# A helical minibinder against ribosomal protein bS6

The binder covers a face of β-sheet, and the loop beside it, on the small ribosomal subunit protein bS6 of Salinispora arenicola. Methionine, isoleucine and aromatic side chains form a nonpolar patch here, bordered by charged residues.

Target sequence: MRHYEIMVILDSSLEERTVAPSLDTYLNVIRTAGGSVEKTDVWGRRRLAYEIDKKTEGIYAVIDLQATPAAVAELERQLRLNESVLRTKVIRPEVR

Starting binder sequence: GKEKKKLVKKIKKQAKEFKKEFEKQGLKSMVALADSIDDDLEEAIFIFNIMHVQMEMLRAAQQ

Predicted complex (target, then binder):
Amino acid sequence: MRHYEIMVILDSSLEERTVAPSLDTYLNVIRTAGGSVEKTDVWGRRRLAYEIDKKTEGIYAVIDLQATPAAVAELERQLRLNESVLRTKVIRPEVR
Amino acid sequence: GKEKKKLVKKIKKQAKEFKKEFEKQGLKSMVALADSIDDDLEEAIFIFNIMHVQMEMLRAAQQ
Repeated sequence: MRHYEIMVILDSSLEERTVAPSLDTYLNVIRTAGGSVEKTDVWGRRRLAYEIDKKTEGIYAVIDLQATPAAVAELERQLRLNESVLRTKVIRPEVR
Repeated sequence: GKEKKKLVKKIKKQAKEFKKEFEKQGLKSMVALADSIDDDLEEAIFIFNIMHVQMEMLRAAQQ
């Protein structure tokens, strides 16, 4: 198990309050693989510094995970099938 | 194209400036994010958008 963070920008037409519950459904991929969700941090609706798909706003969320690389890859794959998910980015924060 | 490469270079320069502040503040996830920027414009935009929001939140907290 390794510490990952997944950062997600969702379509701003979504109701912000539904974002965390919707993401939690996807996060079961992590839990069934023996991992854990440490934090789901919804930053909210934000203006984009640069457009994505001609959109100027998005809903940002950052999720801290303890997971295998395979489970994280599957989570990202499933998220990207959702048309309301504009982009995902997985990182492994360095320890300092 | 040529215009896309110029924008990627601009974004990378902006990200390096933000990275300096993120390092100072101990924001390891943002430092890792900055280091992950490659030559793909859409990815660079996405990454920088995240960094920009974090920077705005940091600046608001310092007010």

The 63-residue binder lays its third helix across the patch. Its first helix meets target Tyr50 in the loop, and its second reaches target Glu5, Met7 and Lys89.

All structures and mutation effects here are inferred from computation, not measured. Each variant is compared with its parent, the best design so far.

## K28W and N49F

For this variant, predicted binding probably persists unchanged. Binder Asn49, in helix 3, hydrogen-bonds to the backbone of target Ala49 and Tyr50. Phenylalanine cannot, but it lies more broadly against the target's loop and Tyr60, which may compensate. Binder residue 28, in helix 2, only grazes the target either way. The parent stays.

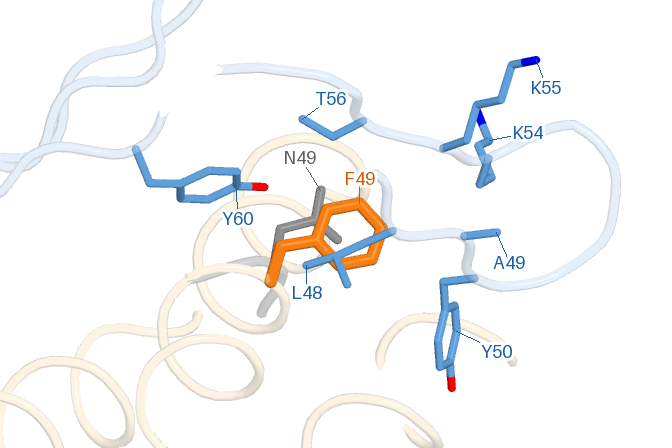
N49F beside target Leu48, Ala49 and Tyr50, with the old side chain gray, the new one orange and target residues blue. These views use one predicted model apiece and draw its polar contacts as dashes; the text follows the consensus of the predictions, so the two can differ.

## K10I, S29K and A32D

These mutations seem to hurt predicted binding severely and are dropped. In the parent, binder Ser29 hydrogen-bonds to target Glu5, while binder Lys10 and Ala32 are peripheral. Lysine may fit poorly in the serine's place, but the variant cannot be placed reliably on the target, so the cause remains open.

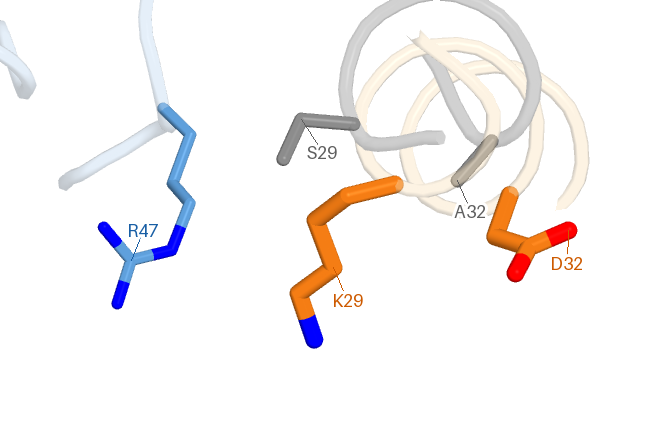
S29K and A32D with target Arg47, the old binder superimposed on the new pose.

## K28D

According to the prediction, K28D binds about as well as the parent, which is retained. The binder's lysine scarcely reaches target Glu94, and aspartate puts a like charge nearby. Water probably screens the repulsion at this edge.

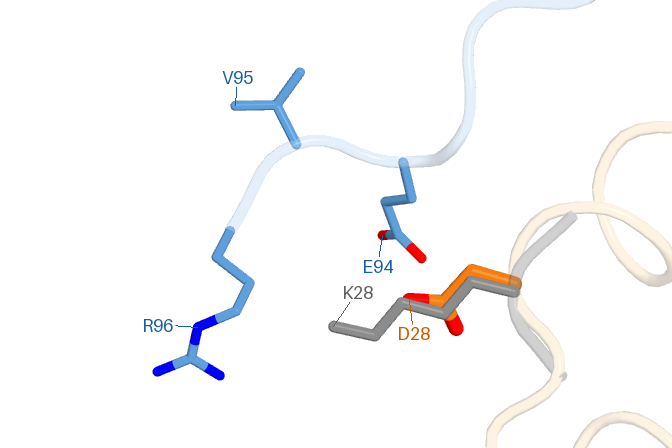
K28D near target Glu94, Val95 and Arg96.

## K28D, L33E and F46E

As modelled, this variant may well bind far less tightly, and it is discarded. In the parent, binder Leu33 rests on target Met7 and Lys89, and binder Phe46 covers target Ile9, Arg87, Thr88 and Lys89. No dependable pose emerges for the variant. Since K28D alone is neutral, charging these two nonpolar positions is the likely cause.

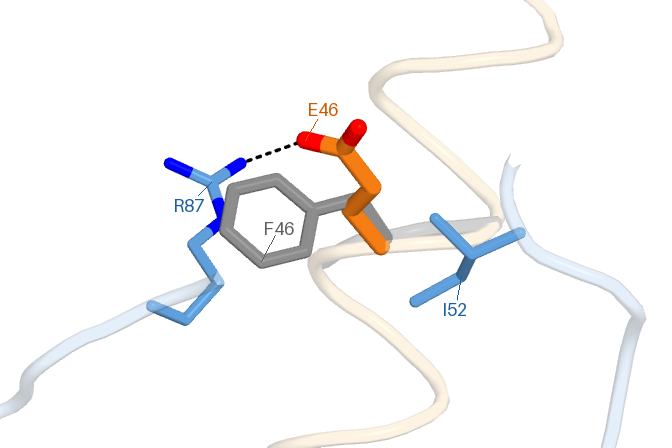
F46E with target Ile52 and Arg87, the old binder overlaid on the new pose.

## K28Y and S29R

If these mutations are made, binding is expected to be poorer. Binder Arg29 replaces serine's hydrogen bond with salt bridges to target Glu5 and Asp64, while binder Tyr28 finds no lasting contact. Some packing on target Met7, Tyr60 and Lys89 disappears, suggesting that the longer arginine disturbs the surrounding fit. Neither mutation is kept.

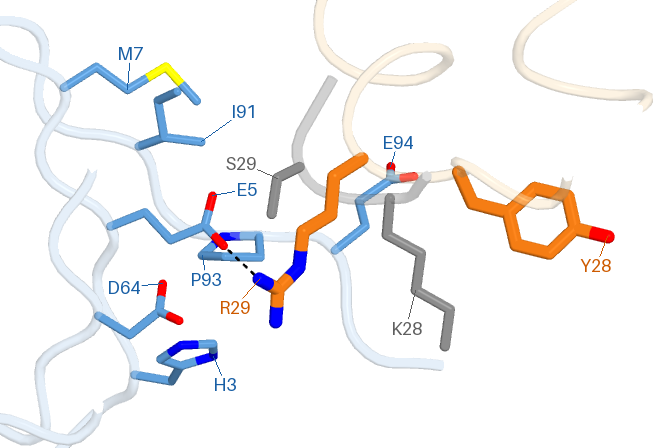
S29R and K28Y with target Glu5, Met7, Asp64 and Glu94.

## Q14M, F46E and V53Q

Once these mutations are introduced, predicted binding weakens, so the parent stands. Binder Glu46 pairs with target Arg87 but gives up the ring's other contacts, plausibly a poor exchange. Binder Met14 trades a hydrogen bond to target Tyr50 for packing. Binder Gln53 keeps valine's neighbours, target Trp43, Arg46 and Tyr60, but brings a polar amide among them.

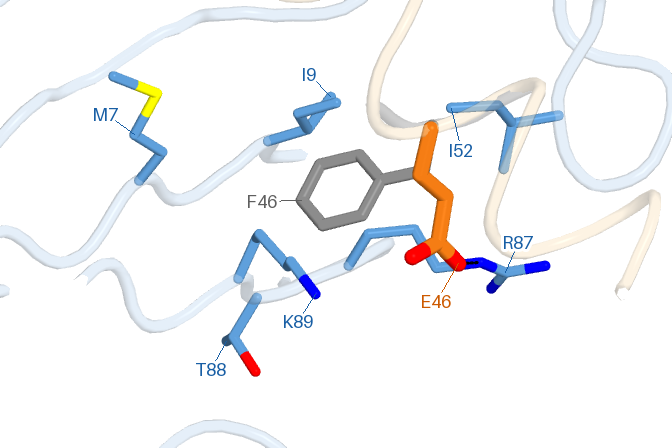
F46E among target Ile9, Arg87, Thr88 and Lys89.

## I11K and M57T

For this pair, modelled binding probably deteriorates. Binder Lys11 still lies against target Tyr50 and adds a hydrogen bond to it, but binder Gln14 loses its own. Binder Thr57 appears too short to cover target Trp43 and Arg46 as methionine does. Either change could be responsible, and both are left behind.

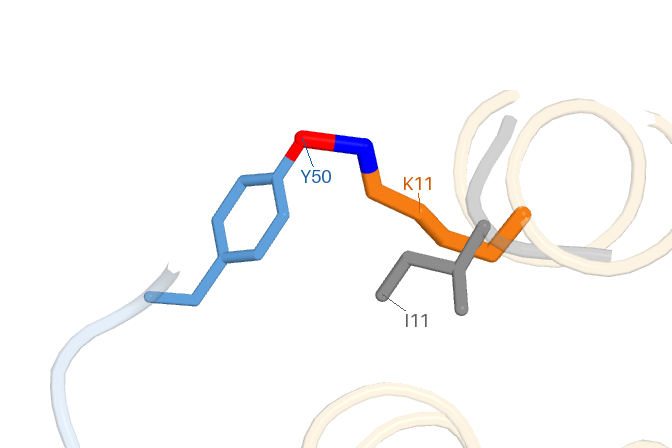
I11K beside target Tyr50.

## Q54K

Q54K seems to help predicted binding slightly, and the variant becomes the parent. Both side chains at this helix 3 position lean on target Trp43. Lysine can interact favorably with an aromatic ring, but the unchanged contacts do not explain the gain.

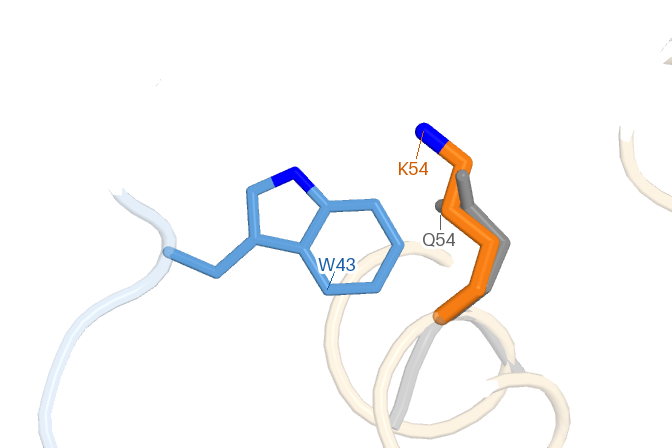
Q54K beside target Trp43.

## Q14M

The prediction has Q14M binding much like the parent, and it is not adopted. Packing on target Tyr50 replaces the glutamine's hydrogen bond, apparently an even trade. This points to F46E or V53Q as the cause of the earlier loss.

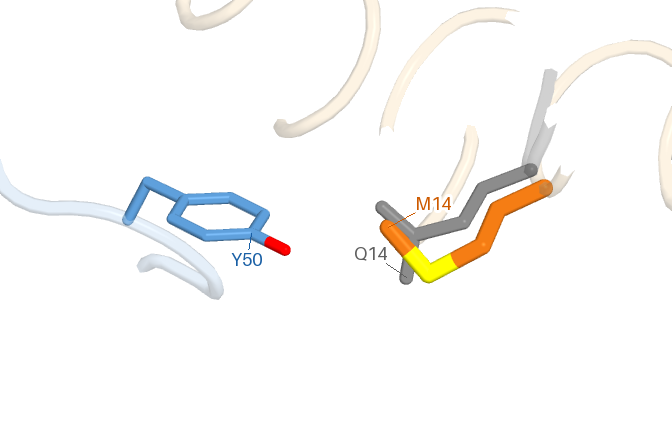
Q14M beside target Tyr50.

## V31I and S36T

Taken together, these helix 2 mutations may well tighten modelled binding, and both pass into the parent. Binder Thr36 settles against target Lys89, which serine only brushes, and binder Glu43 gains a salt bridge to target Arg87. Threonine's extra methyl group may fill a gap. Binder residue 31 has no stable target contact in either form, though it could act indirectly.

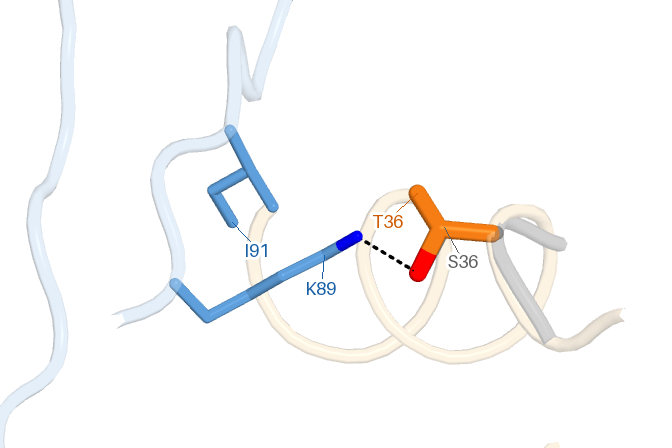
S36T with target Lys89 and Ile91.

## M30L, N49F and M57T

With these mutations, predicted binding is likely to be far poorer, and the parent remains. They alter the binder's contacts with target Met7, the loop backbone and Trp43, respectively, and no trustworthy complex results. N49F is tolerated alongside K28W in an earlier parent, so the other mutations, or the combination, may be responsible.

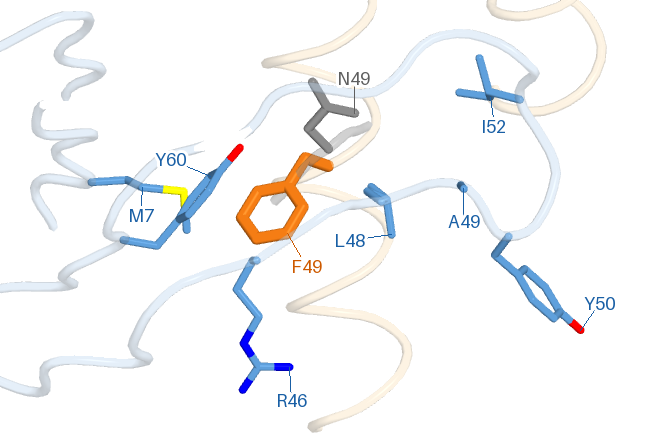
N49F with target Leu48, Ala49, Tyr50 and Tyr60.

## E43D, I45V and I50Y

Once helix 3 carries these mutations, the design is predicted to bind slightly more weakly, and it is set aside. Binder Tyr50 reaches further across the sheet than isoleucine and hydrogen-bonds to the backbone of target Val8 and Ala61. Binder Val45 still touches target Tyr50. However, binder Asp43 pairs with target Arg87 alone, losing Lys89, and helix 2 sheds some packing. These losses may outweigh the added contacts.

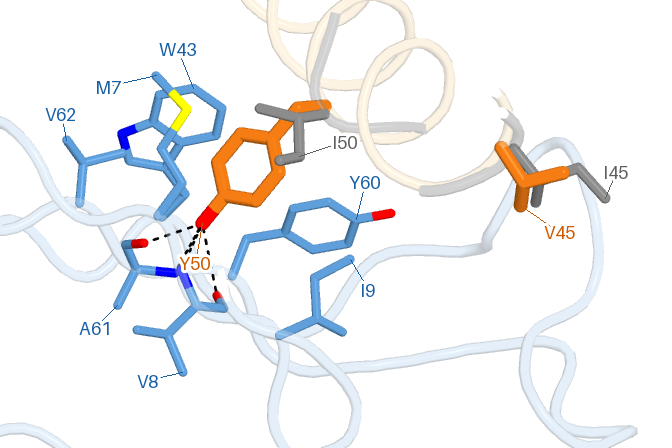
I50Y and I45V with target Met7, Val8, Trp43, Tyr60 and Ala61.

## G1S and Q14E

According to the prediction, this variant binds about as well as the parent, which stays. Binder residue 1 remains free of the target, and binder Glu14 preserves the hydrogen bond to target Tyr50, whose hydroxyl can donate to either an amide or a carboxylate.

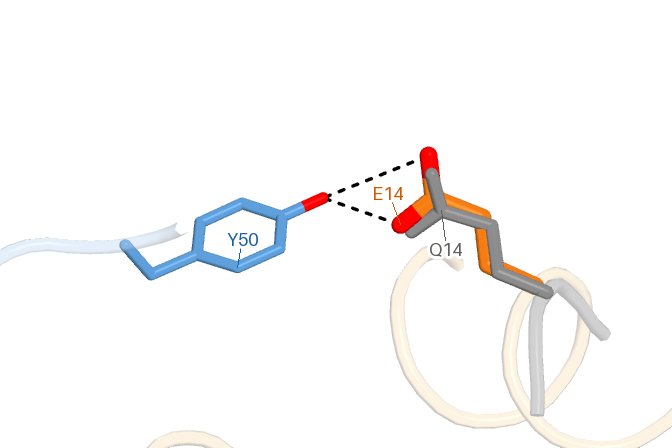
Q14E beside target Tyr50.

## K54M

Taken alone, K54M may well loosen computed binding, so lysine is retained. Methionine still rests on target Trp43, suggesting that the positive charge matters beyond simple packing. The effect could also be indirect, since the salt bridges from binder Glu43 to target Arg87 and binder Lys28 to target Glu94 disappear.

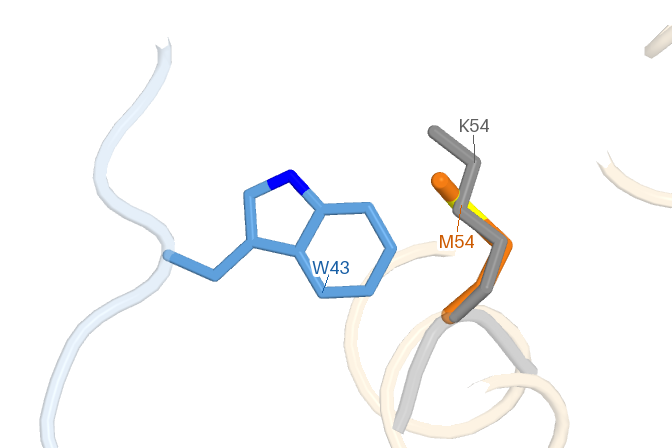
K54M beside target Trp43.

## Q14E, S29T and E42D

If these mutations are made, poorer binding is predicted, and none is carried forward. Binder Glu14 and Thr29 keep the hydrogen bonds to target Tyr50 and Glu5. Binder Asp42 loses glutamate's marginal contact with target Arg87, and binder Glu43 loses its bridge to that arginine. As Q14E appears neutral with G1S, the shorter acid or bulkier threonine is the likelier cause.

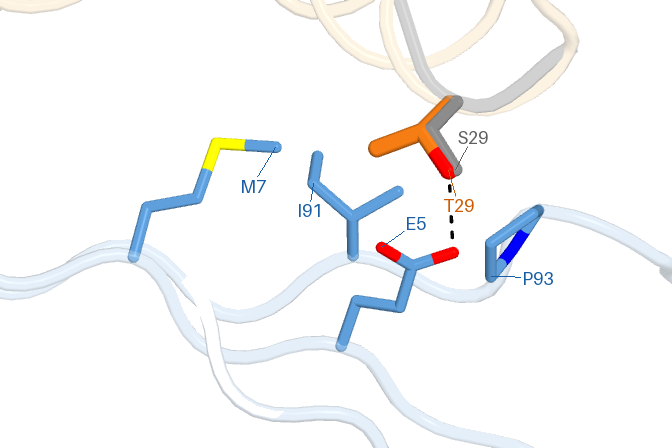
S29T with target Glu5, Met7, Ile91 and Pro93.

## Q25N, I50M and V53A

Once these mutations are introduced, the design becomes a far tighter binder in the prediction, and all are kept. Binder Met50 adds target Ile9 to isoleucine's contacts with Met7, Trp43 and Tyr60. Binder Ala53 stays on target Trp43 and Tyr60 but releases Arg46, which now meets binder Glu56 and Met57. Binder Phe46 also gains target Met7, while binder residue 25 stays out of steady contact. A flexible methionine and a small alanine may let helix 3 sit more snugly, though neither is tested alone.

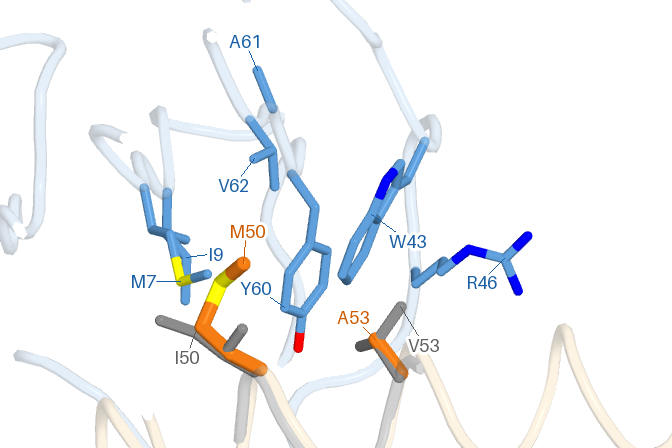
I50M and V53A with target Met7, Ile9, Trp43, Arg46 and Tyr60.

## What the target asks of a binder

The best design carries Q25N, V31I, S36T, I50M, V53A and Q54K, and is predicted to bind far better than the starting one.

Final binder sequence: GKEKKKLVKKIKKQAKEFKKEFEKNGLKSMIALADTIDDDLEEAIFIFNMMHAKMEMLRAAQQ

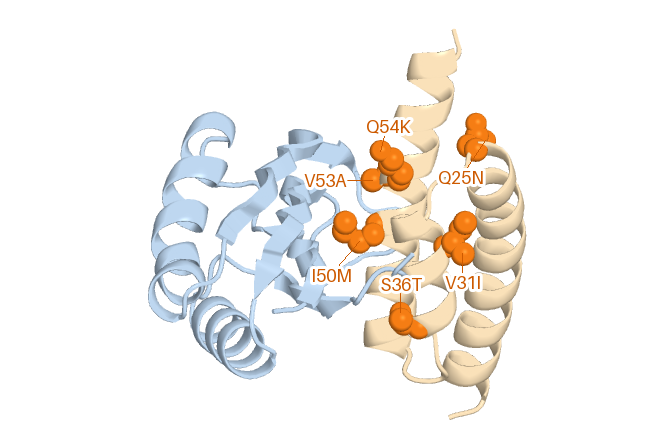
The final complex, with the target pale blue, the binder pale orange and mutated side chains as orange spheres.

The predictions favor a nonpolar centre, with binder Met30, Leu33, Phe46 and Met50 covering the sheet around target Met7 and Ile9. Around target Trp43, they favor a small binder residue at 53, lysine at 54 and a long methionine at 57. Of these preferences, only lysine's rests on single mutations.

At the rim, the favored binder offers Glu42 and Glu43 to target Arg87 and Lys89, Thr36 to that same lysine, Glu56 to target Arg46 and a small Ser29 to target Glu5. Binder Ile11 and Asn49 hold the target's Tyr50 loop, while binder positions 14 and 28 tolerate varied chemistry. The predictions, here drawn from combined mutations, argue against acids at binder positions 33 and 46, long basic residues at 29, and shorter side chains at 42, 43 and 57.